Reading a nanobody interface on a DUF4145 protein

The target is a DUF4145 domain-containing protein from Pseudomonadaceae. Its site is mostly helical, mixing hydrophobic and charged side chains, and the binder is a nanobody of 119 residues.

Target: MKLNKMNVARRQLAVAIDIFLSDGDPIAIITLAGAAEEIFGKIALRNNKENSLEFMLRAHKALGGTITEKELIKNANLVRNALKHANDEGDEEIELDEQQEAISMLSRALTNYFKVSIDDAFPLMEKVYEHMHRS

Starting nanobody: QVQLVESGGGLVQPGGSLRLSCAASGFTISDFDTYWVRQAPGKGPEWLSHMDGGDGSTKYTDSVKGRFTISRDNAKNTLYLQMNSLKPDDTAVYYCVALDFFDNKLTYWGQGTQVTVSS

Predicted starting complex, target first:
């Protein structure tokens, strides 16, 4: 069976959002949204559009930040990558704000998806935004 | 810190025109992807137009293409929506939206401005 990577990313993000809307496990959200963010980000770049990482780099420099591009990318992906790696004994434990990281990765994935299809991304953004700001 | 304030709404006859403004503070509007979105009573939000933060290119949803024009004045840090050939179906609250993931926010929304198209 051949799977289109665009459709894979759509399915990953849809499930991540469903979990978020049900106040489900932030670790699952980070993983699924992180995978979708990467795919949509590469598609955006292929279409000559700035993706979420490129924006972060531009904003960091505009505000007078001094860390290198490599360090910024590493920090932006730190939690997602740490959740995939279990081969180092020194990295048995990770420190994170699970909710904050889940929201950050959902936001990055949606930002990249907007660069791919506003019509598809906008209804998802609305759902996430409303849930984030519920009383 | 970040604030978006819409203005320019009002009551207008069918076929009329309005220009909406969205004054931004706390950030540079030309650095962000920005949108005009509307919400009619009892309906969900509908995106209308988009301006890309990277290259400034614009897109429109089919229902407003040819009638609405998004623009930006960087010196005033202000986004605009020129609305022509207004129809009763355009009656809604209109919002300016900036997409922002930098500070763990998904989007910033203004308070909205009411547009009413009625005879």
């Amino acid at each position: 069976m051949k799977l289109n990577k665009m459709n894979v990313a759509r399915r990953q993000l849809a499930v991540a959002i469903d979990i978020f809307l049900s106040d489900g496990d932030p670790i699952a959200i980070i993983t699924l949204a992180g995978a979708a963010e990467e795919i949509f980000g590469k598609i955006a770049l292929r279409n000559n559009k700035e993706n979420s990482l490129e924006f972060m780099l531009r904003a960091h420099k505009a505000l007078g930040g001094t860390i290198t591009e490599k360090e910024l990318i590493k920090n932006a992906n730190l939690v997602r990558n740490a959740l995939k790696h279990a081969n180092d004994e020194g990295d048995e434990e990770i420190e994170l704000d699970e909710q904050q990281e889940a929201i950050s990765m959902l936001s990055r994935a949606l930002t990249n998806y907007f660069k791919v299809s506003i019509d598809d991304a906008f209804p998802l953004m609305e759902k996430v935004y409303e849930h984030m700001h519920r009383s | 810190q970040v604030q978006l304030v819409e203005s320019g709404g009002g009551l207008v006859q069918p076929g009329g025109s309005l220009r909406l403004s969205c004054a931004a503070s706390g950030f540079t509007i030309s650095d962000f992807d920005t949108y005009w979105v509307r919400q009619a009573p009892g309906k969900g939000p509908e995106w209308l137009s988009h301006m890309d933060g990277g290259d400034g290119s614009t897109k429109y949803t089919d229902s407003v293409k040819g009638r609405f024009t998004i623009s930006r004045d960087n010196a005033k840090n202000t986004l605009y929506l020129q609305m022509n050939s207004l129809k009763p179906d355009d009656t809604a609250v209109y919002y300016c939206v900036a997409l922002d993931f930098f500070d763990n926010k998904l989007t910033y929304w203004g308070q909205g401005t009411q547009v009413t198209v009625s005879s």

Every structure and outcome here is a computational estimate, and none has been measured. Numbering runs sequentially along each chain, without antibody conventions. Each mutant is built on and compared with the reference, the best design so far.

Q: Is tighter or looser binding predicted after G54T, S57R and F101W?

A: Much looser, with no reliable pose. In the reference, CDR2's Gly54 grazes target Glu50 and Ser57 hydrogen-bonds to target Lys49, while CDR3's Phe101 nestles among target Ser52, Phe55, Met56, Ser107, Arg108 and Thr111. Arginine might repel Lys49 and tryptophan might crowd its neighbours, but the effects cannot be separated.

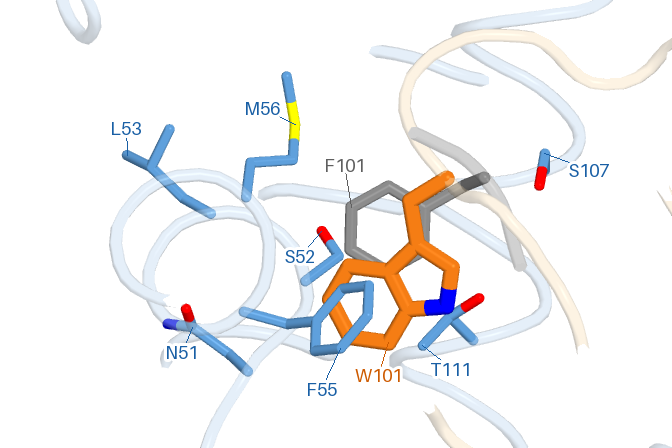
F101W near target Phe55, Met56 and Thr111, with the old side chain gray, the new one orange and target residues blue. Each close-up shows one of several predicted models, with close polar atoms joined by dashes; some don't hold up in repeat predictions, and the text doesn't count them.

Q: Does the Y35L, H50V, L99S mutant retain, exceed or fall short of the reference's predicted binding?

A: It falls far short, and its placement is uncertain. Binder Tyr35 (CDR1), His50 (CDR2) and Leu99 (CDR3) together cover target Thr111, Phe114 and Ile118. Shrinking all three plausibly leaves this largely hydrophobic patch poorly filled.

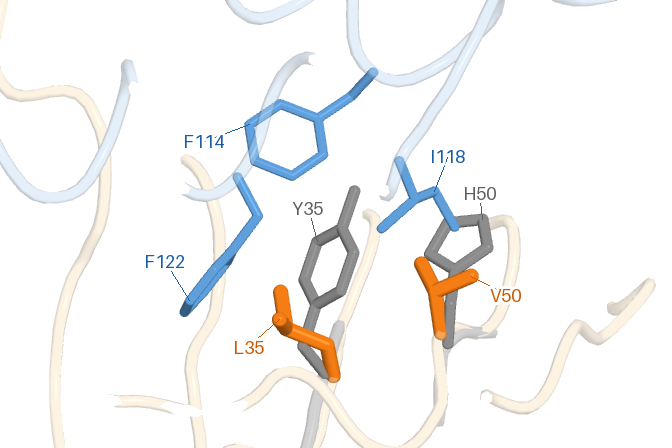
H50V and Y35L laid onto the reference pose, beside target Phe114, Ile118 and Phe122.

Q: Are D33L, L99F and L106R together a predicted gain of affinity?

A: No, modelled affinity drops sharply, and no dependable complex emerges. Leucine cannot keep the salt bridge from CDR1's Asp33 to target Lys115, and phenylalanine adds bulk by target Phe114. CDR3's Leu106 lies against target Ser107, Leu110, Met125, Val128, Tyr129 and Met132, an oily setting for arginine. Any of these could contribute.

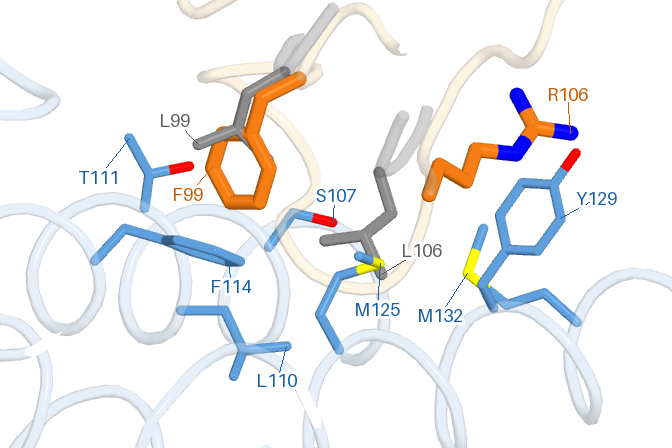
L106R and L99F laid onto the reference pose, near target Leu110, Phe114, Met125 and Tyr129.

Q: If the reference acquires D33W, F101N and K105L, which way is binding expected to move?

A: Steeply downward, with no settled pose. CDR3's Lys105 has no steady target contact to lose. Removing the charge that pairs with target Lys115, and putting a polar amide against target Phe55 and Met56, seem likelier causes.

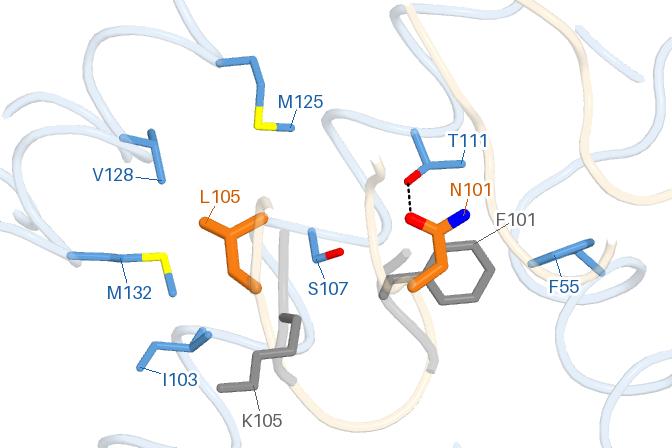
F101N and K105L, with target Phe55, Thr111, Met125 and Met132.

Q: For predicted binding, is the L99V, F102K, N104D mutant an upgrade or a downgrade?

A: A large downgrade, without a trustworthy pose. In CDR3, Leu99 meets target Thr111 and Phe114, Phe102 rests on target Ala59, and Asn104 touches target Ser104 and hydrogen-bonds to the backbone of target Gln100. Valine has less reach, lysine replaces a ring with a charge, and aspartate lacks asparagine's hydrogen-bond donor. Which matters most is unresolved.

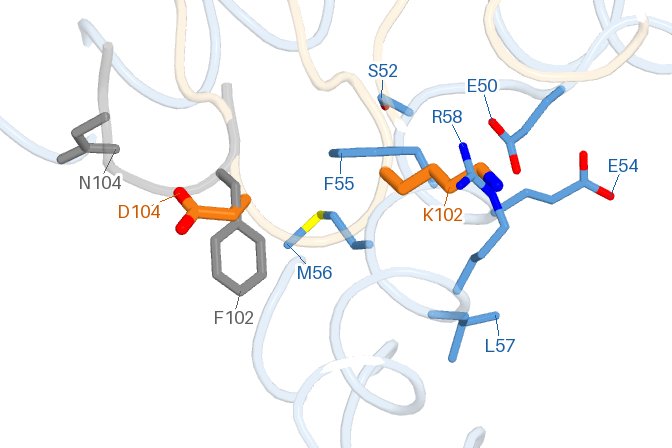
N104D and F102K laid onto the reference pose, with target Phe55, Met56 and Arg58.

Q: Should we expect tighter or looser binding after L99N, K105T and L106I?

A: Far looser, and the nanobody cannot be placed with confidence. Asparagine brings polarity to target Phe114, and isoleucine branches differently from the leucine fitted against target Met125 and Tyr129. Leu99 has changed only alongside other residues, so its own importance stays uncertain.

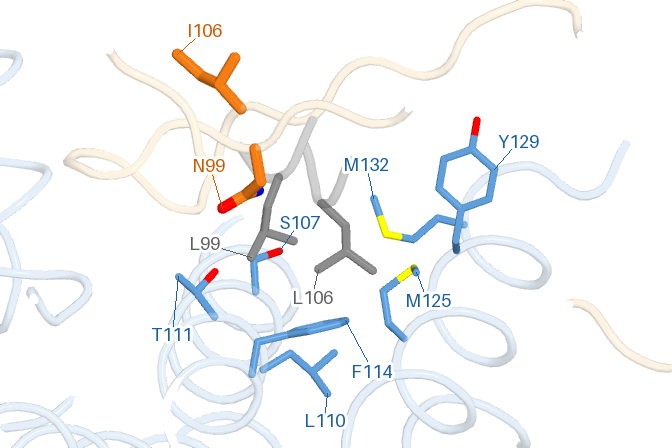
L106I and L99N laid onto the reference pose, near target Phe114, Met125 and Tyr129.

Q: Does F101L retain, exceed or fall short of the reference's computed binding?

A: It exceeds it, and becomes the reference. Leucine keeps phenylalanine's target partners, Ser52, Phe55, Met56, Ser107, Arg108 and Thr111, while binder Thr107 loses its packing on target Met125. The contacts do not explain the gain, though a smaller hydrophobic side chain may fit more comfortably.

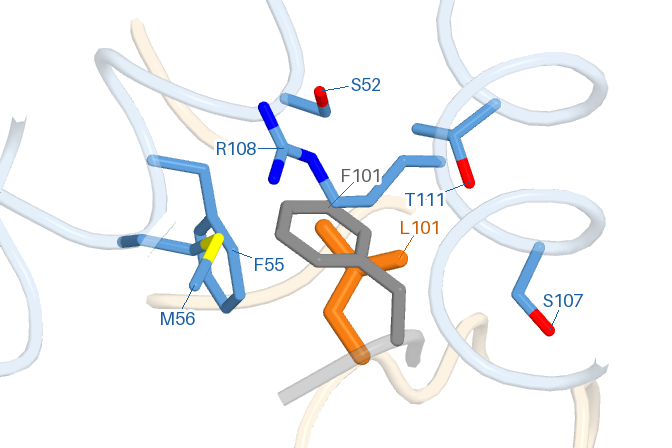
F101L among target Ser52, Phe55, Met56, Ser107, Arg108 and Thr111.

Q: Is K105V predicted to be a gain-of-affinity mutation?

A: No, it reduces predicted affinity. Both side chains only brush target Tyr129, Met132 and His133. Elsewhere, binder Tyr35 gains contact with target Ile118 and binder Thr107 with target Met125, but binder Asn104 loses its hold on target Gln100 and Ser104. Valine may act indirectly, by shifting CDR3.

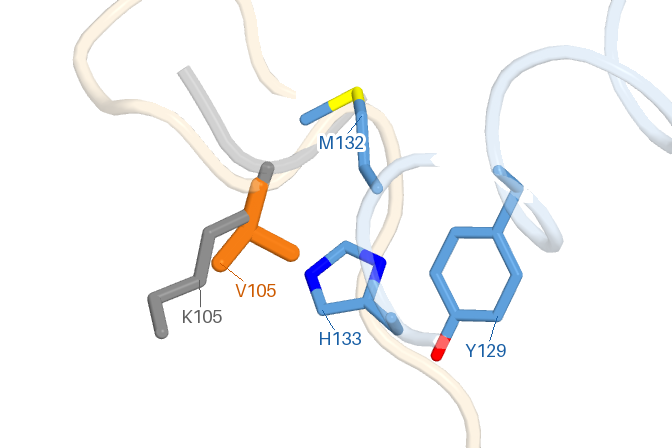
K105V beside target Tyr129, Met132 and His133.

Q: Suppose the reference acquires D33E: where does modelled binding go?

A: Far downward, with no reliable pose. Glutamate keeps the charge that binder Asp33 offers target Lys115 but is one methylene longer. Reach therefore seems to matter here as well as charge.

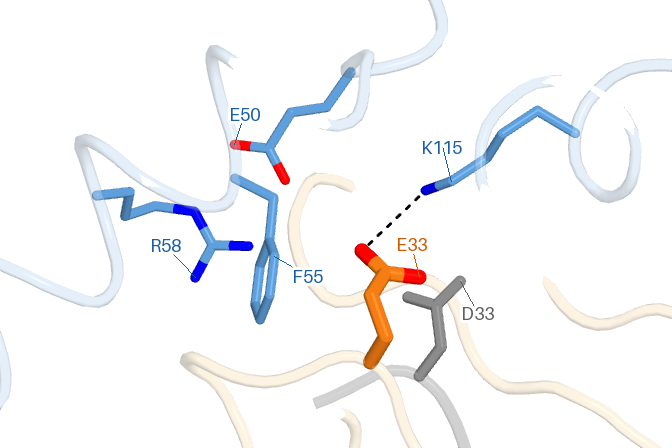
D33E near target Glu50, Phe55, Arg58 and Lys115.

Q: Is L106Y an upgrade or a downgrade in predicted binding?

A: A severe downgrade, leaving the pose uncertain. Tyrosine's rigid ring may not fit where leucine sits against target Met125, Val128, Tyr129 and Met132. A preference for leucine's shape would also agree with the mutants carrying arginine or isoleucine here.

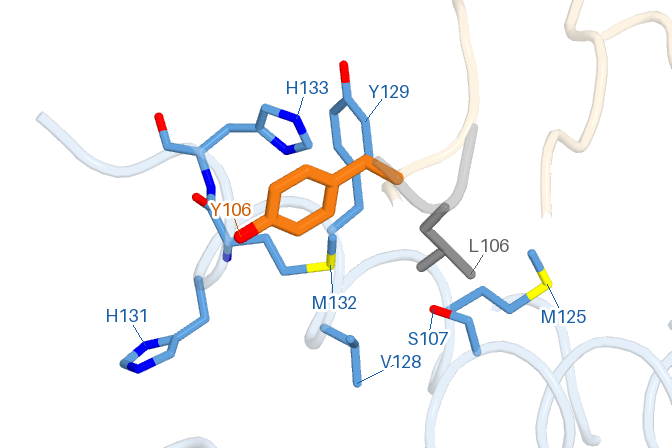
L106Y laid onto the reference pose, among target Met125, Val128, Tyr129 and Met132.

Q: Is modelled binding tighter or looser after Y35W?

A: Much tighter, and this mutant becomes the reference. Where tyrosine packs against target Phe114, tryptophan reaches both Phe114 and Met125. Its larger ring probably covers more of this hydrophobic surface.

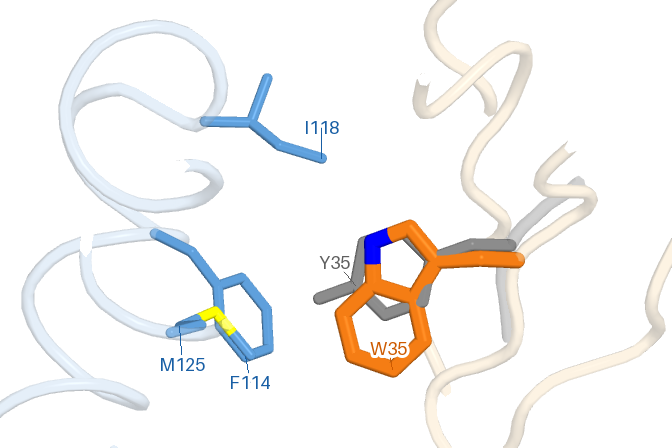
Y35W beside target Phe114, Ile118 and Met125.

Q: Does T107S retain, exceed or fall short of the reference's predicted binding?

A: It falls far short. Threonine and serine at this CDR3 position both just skim target Tyr129, though binder Asn104 loses contact with target Ser104. So small a change in contacts hardly explains so large a drop.

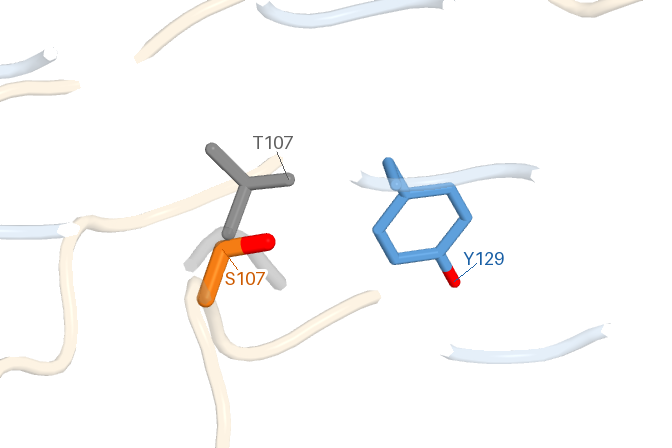
T107S beside target Tyr129.

Q: Do D31I, W35Y and T107S together give a predicted gain of affinity?

A: Yes, computed affinity improves, and all three carry forward. In CDR1, Ile31 gives up aspartate's salt bridge to target Arg58 but keeps the backbone hydrogen bond to it, and extends its packing from target Ala62 to Ala59 and Leu63 as well. Binder Phe32 loses those last two contacts, and binder His50 loses target Phe114. The restored Tyr35 trades target Met125 for Ile118, while binder Ser107 only grazes target Met125 and Tyr129.

Isoleucine's hydrophobic fit is a tempting explanation, since T107S alone is unfavorable and tryptophan earlier outperforms tyrosine. Still, no mutant isolates D31I, and the mutations may depend on one another.

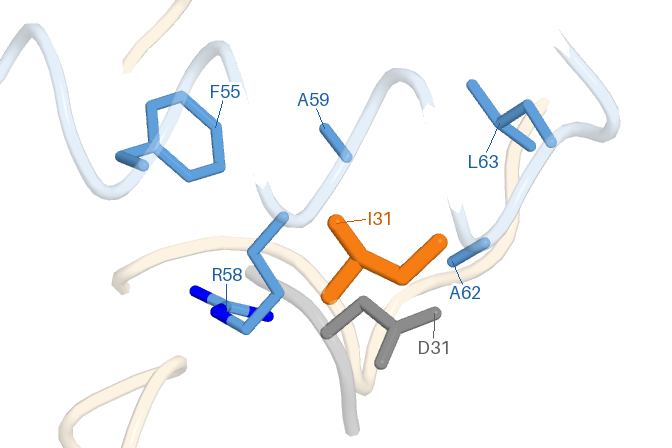
D31I near target Phe55, Arg58, Ala59, Ala62 and Leu63.

Q: If the reference acquires I31E, D100L and S107N, which way should predicted binding move?

A: Downward. Glu31 keeps the backbone bond to target Arg58 but forms no salt bridge, and loses the packing on target Ala59, Ala62 and Leu63. Binder positions 100 and 107, both in CDR3, touch the target only lightly before and after. Other contacts reshuffle: binder Phe32 picks up target Ala59 and Ala62, while binder Gly53 loses its bond to target Arg58 and binder Phe102 leaves target Phe55. Losing isoleucine may matter, but the blame cannot be assigned.

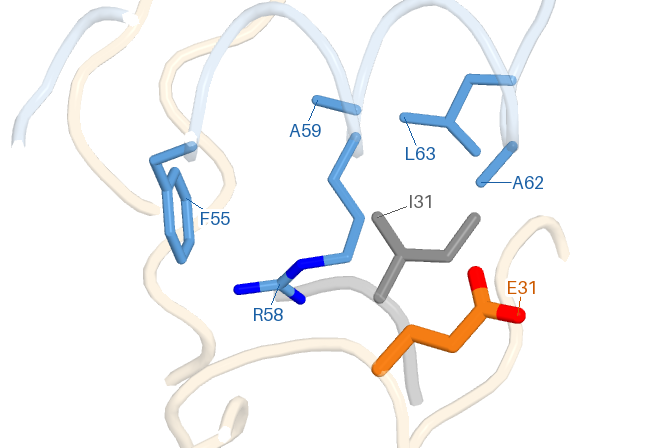
I31E near target Arg58, Ala59, Ala62 and Leu63.

Q: For predicted binding, is Y35L an upgrade or a downgrade?

A: Neither; it is a sideways move, and the reference stays. Tyrosine packs against target Phe114 and Ile118, whereas leucine scarcely reaches Phe114. The contacts do not explain this tolerance, but it warns against blaming Y35L alone for the earlier triple mutant.

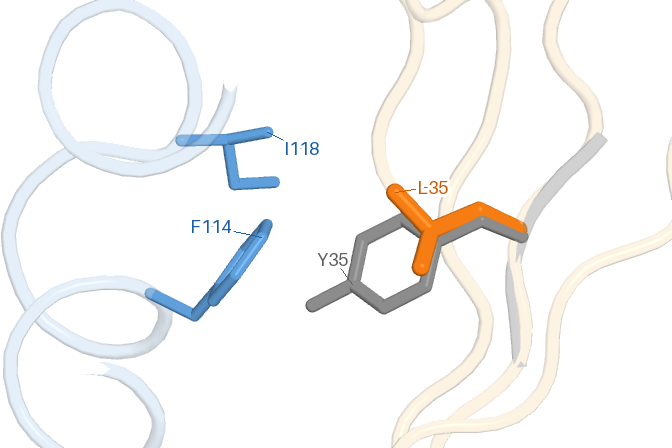
Y35L beside target Phe114 and Ile118.

The best design overall carries D31I, F101L and T107S. It has a confidently modelled interface and is predicted to bind far better than the start.

Final nanobody: QVQLVESGGGLVQPGGSLRLSCAASGFTISIFDTYWVRQAPGKGPEWLSHMDGGDGSTKYTDSVKGRFTISRDNAKNTLYLQMNSLKPDDTAVYYCVALDLFDNKLSYWGQGTQVTVSS

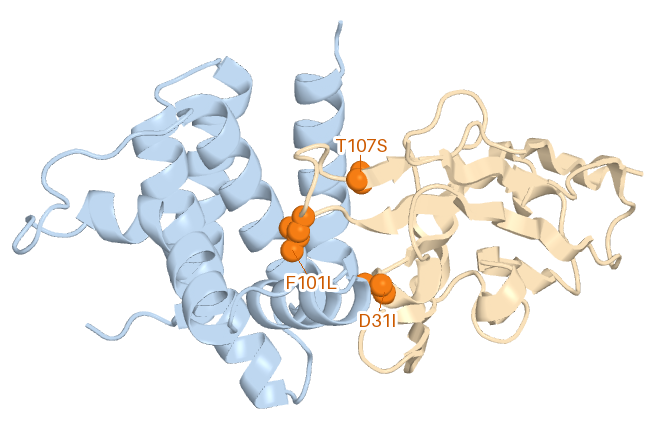
The final complex, with the target pale blue, the binder pale orange and side chains that differ from the start as orange spheres.

What does this target want? The predictions favor well-fitted hydrophobic side chains: binder Leu101 against target Phe55 and Met56, Leu106 against target Met125 and Tyr129, and probably Ile31 against target Ala59, Ala62 and Leu63. Binder position 35, facing target Phe114, gains from tryptophan in one background and accepts tyrosine or leucine in another. Binder Leu99 and Phe102 add packing, as do the untested framework residues Val37, Pro45, Trp47 and Trp109, which all meet target Phe122.

Among polar contacts, the predictions favor keeping binder Asp33 paired with target Lys115, and more tentatively binder Asn104 with target Gln100 and binder Ser57 with target Lys49. They argue against glutamate at binder position 33, tyrosine at 106, valine at 105 and serine at 107 as a lone change, and suggest caution about polar or charged residues on the hydrophobic patches.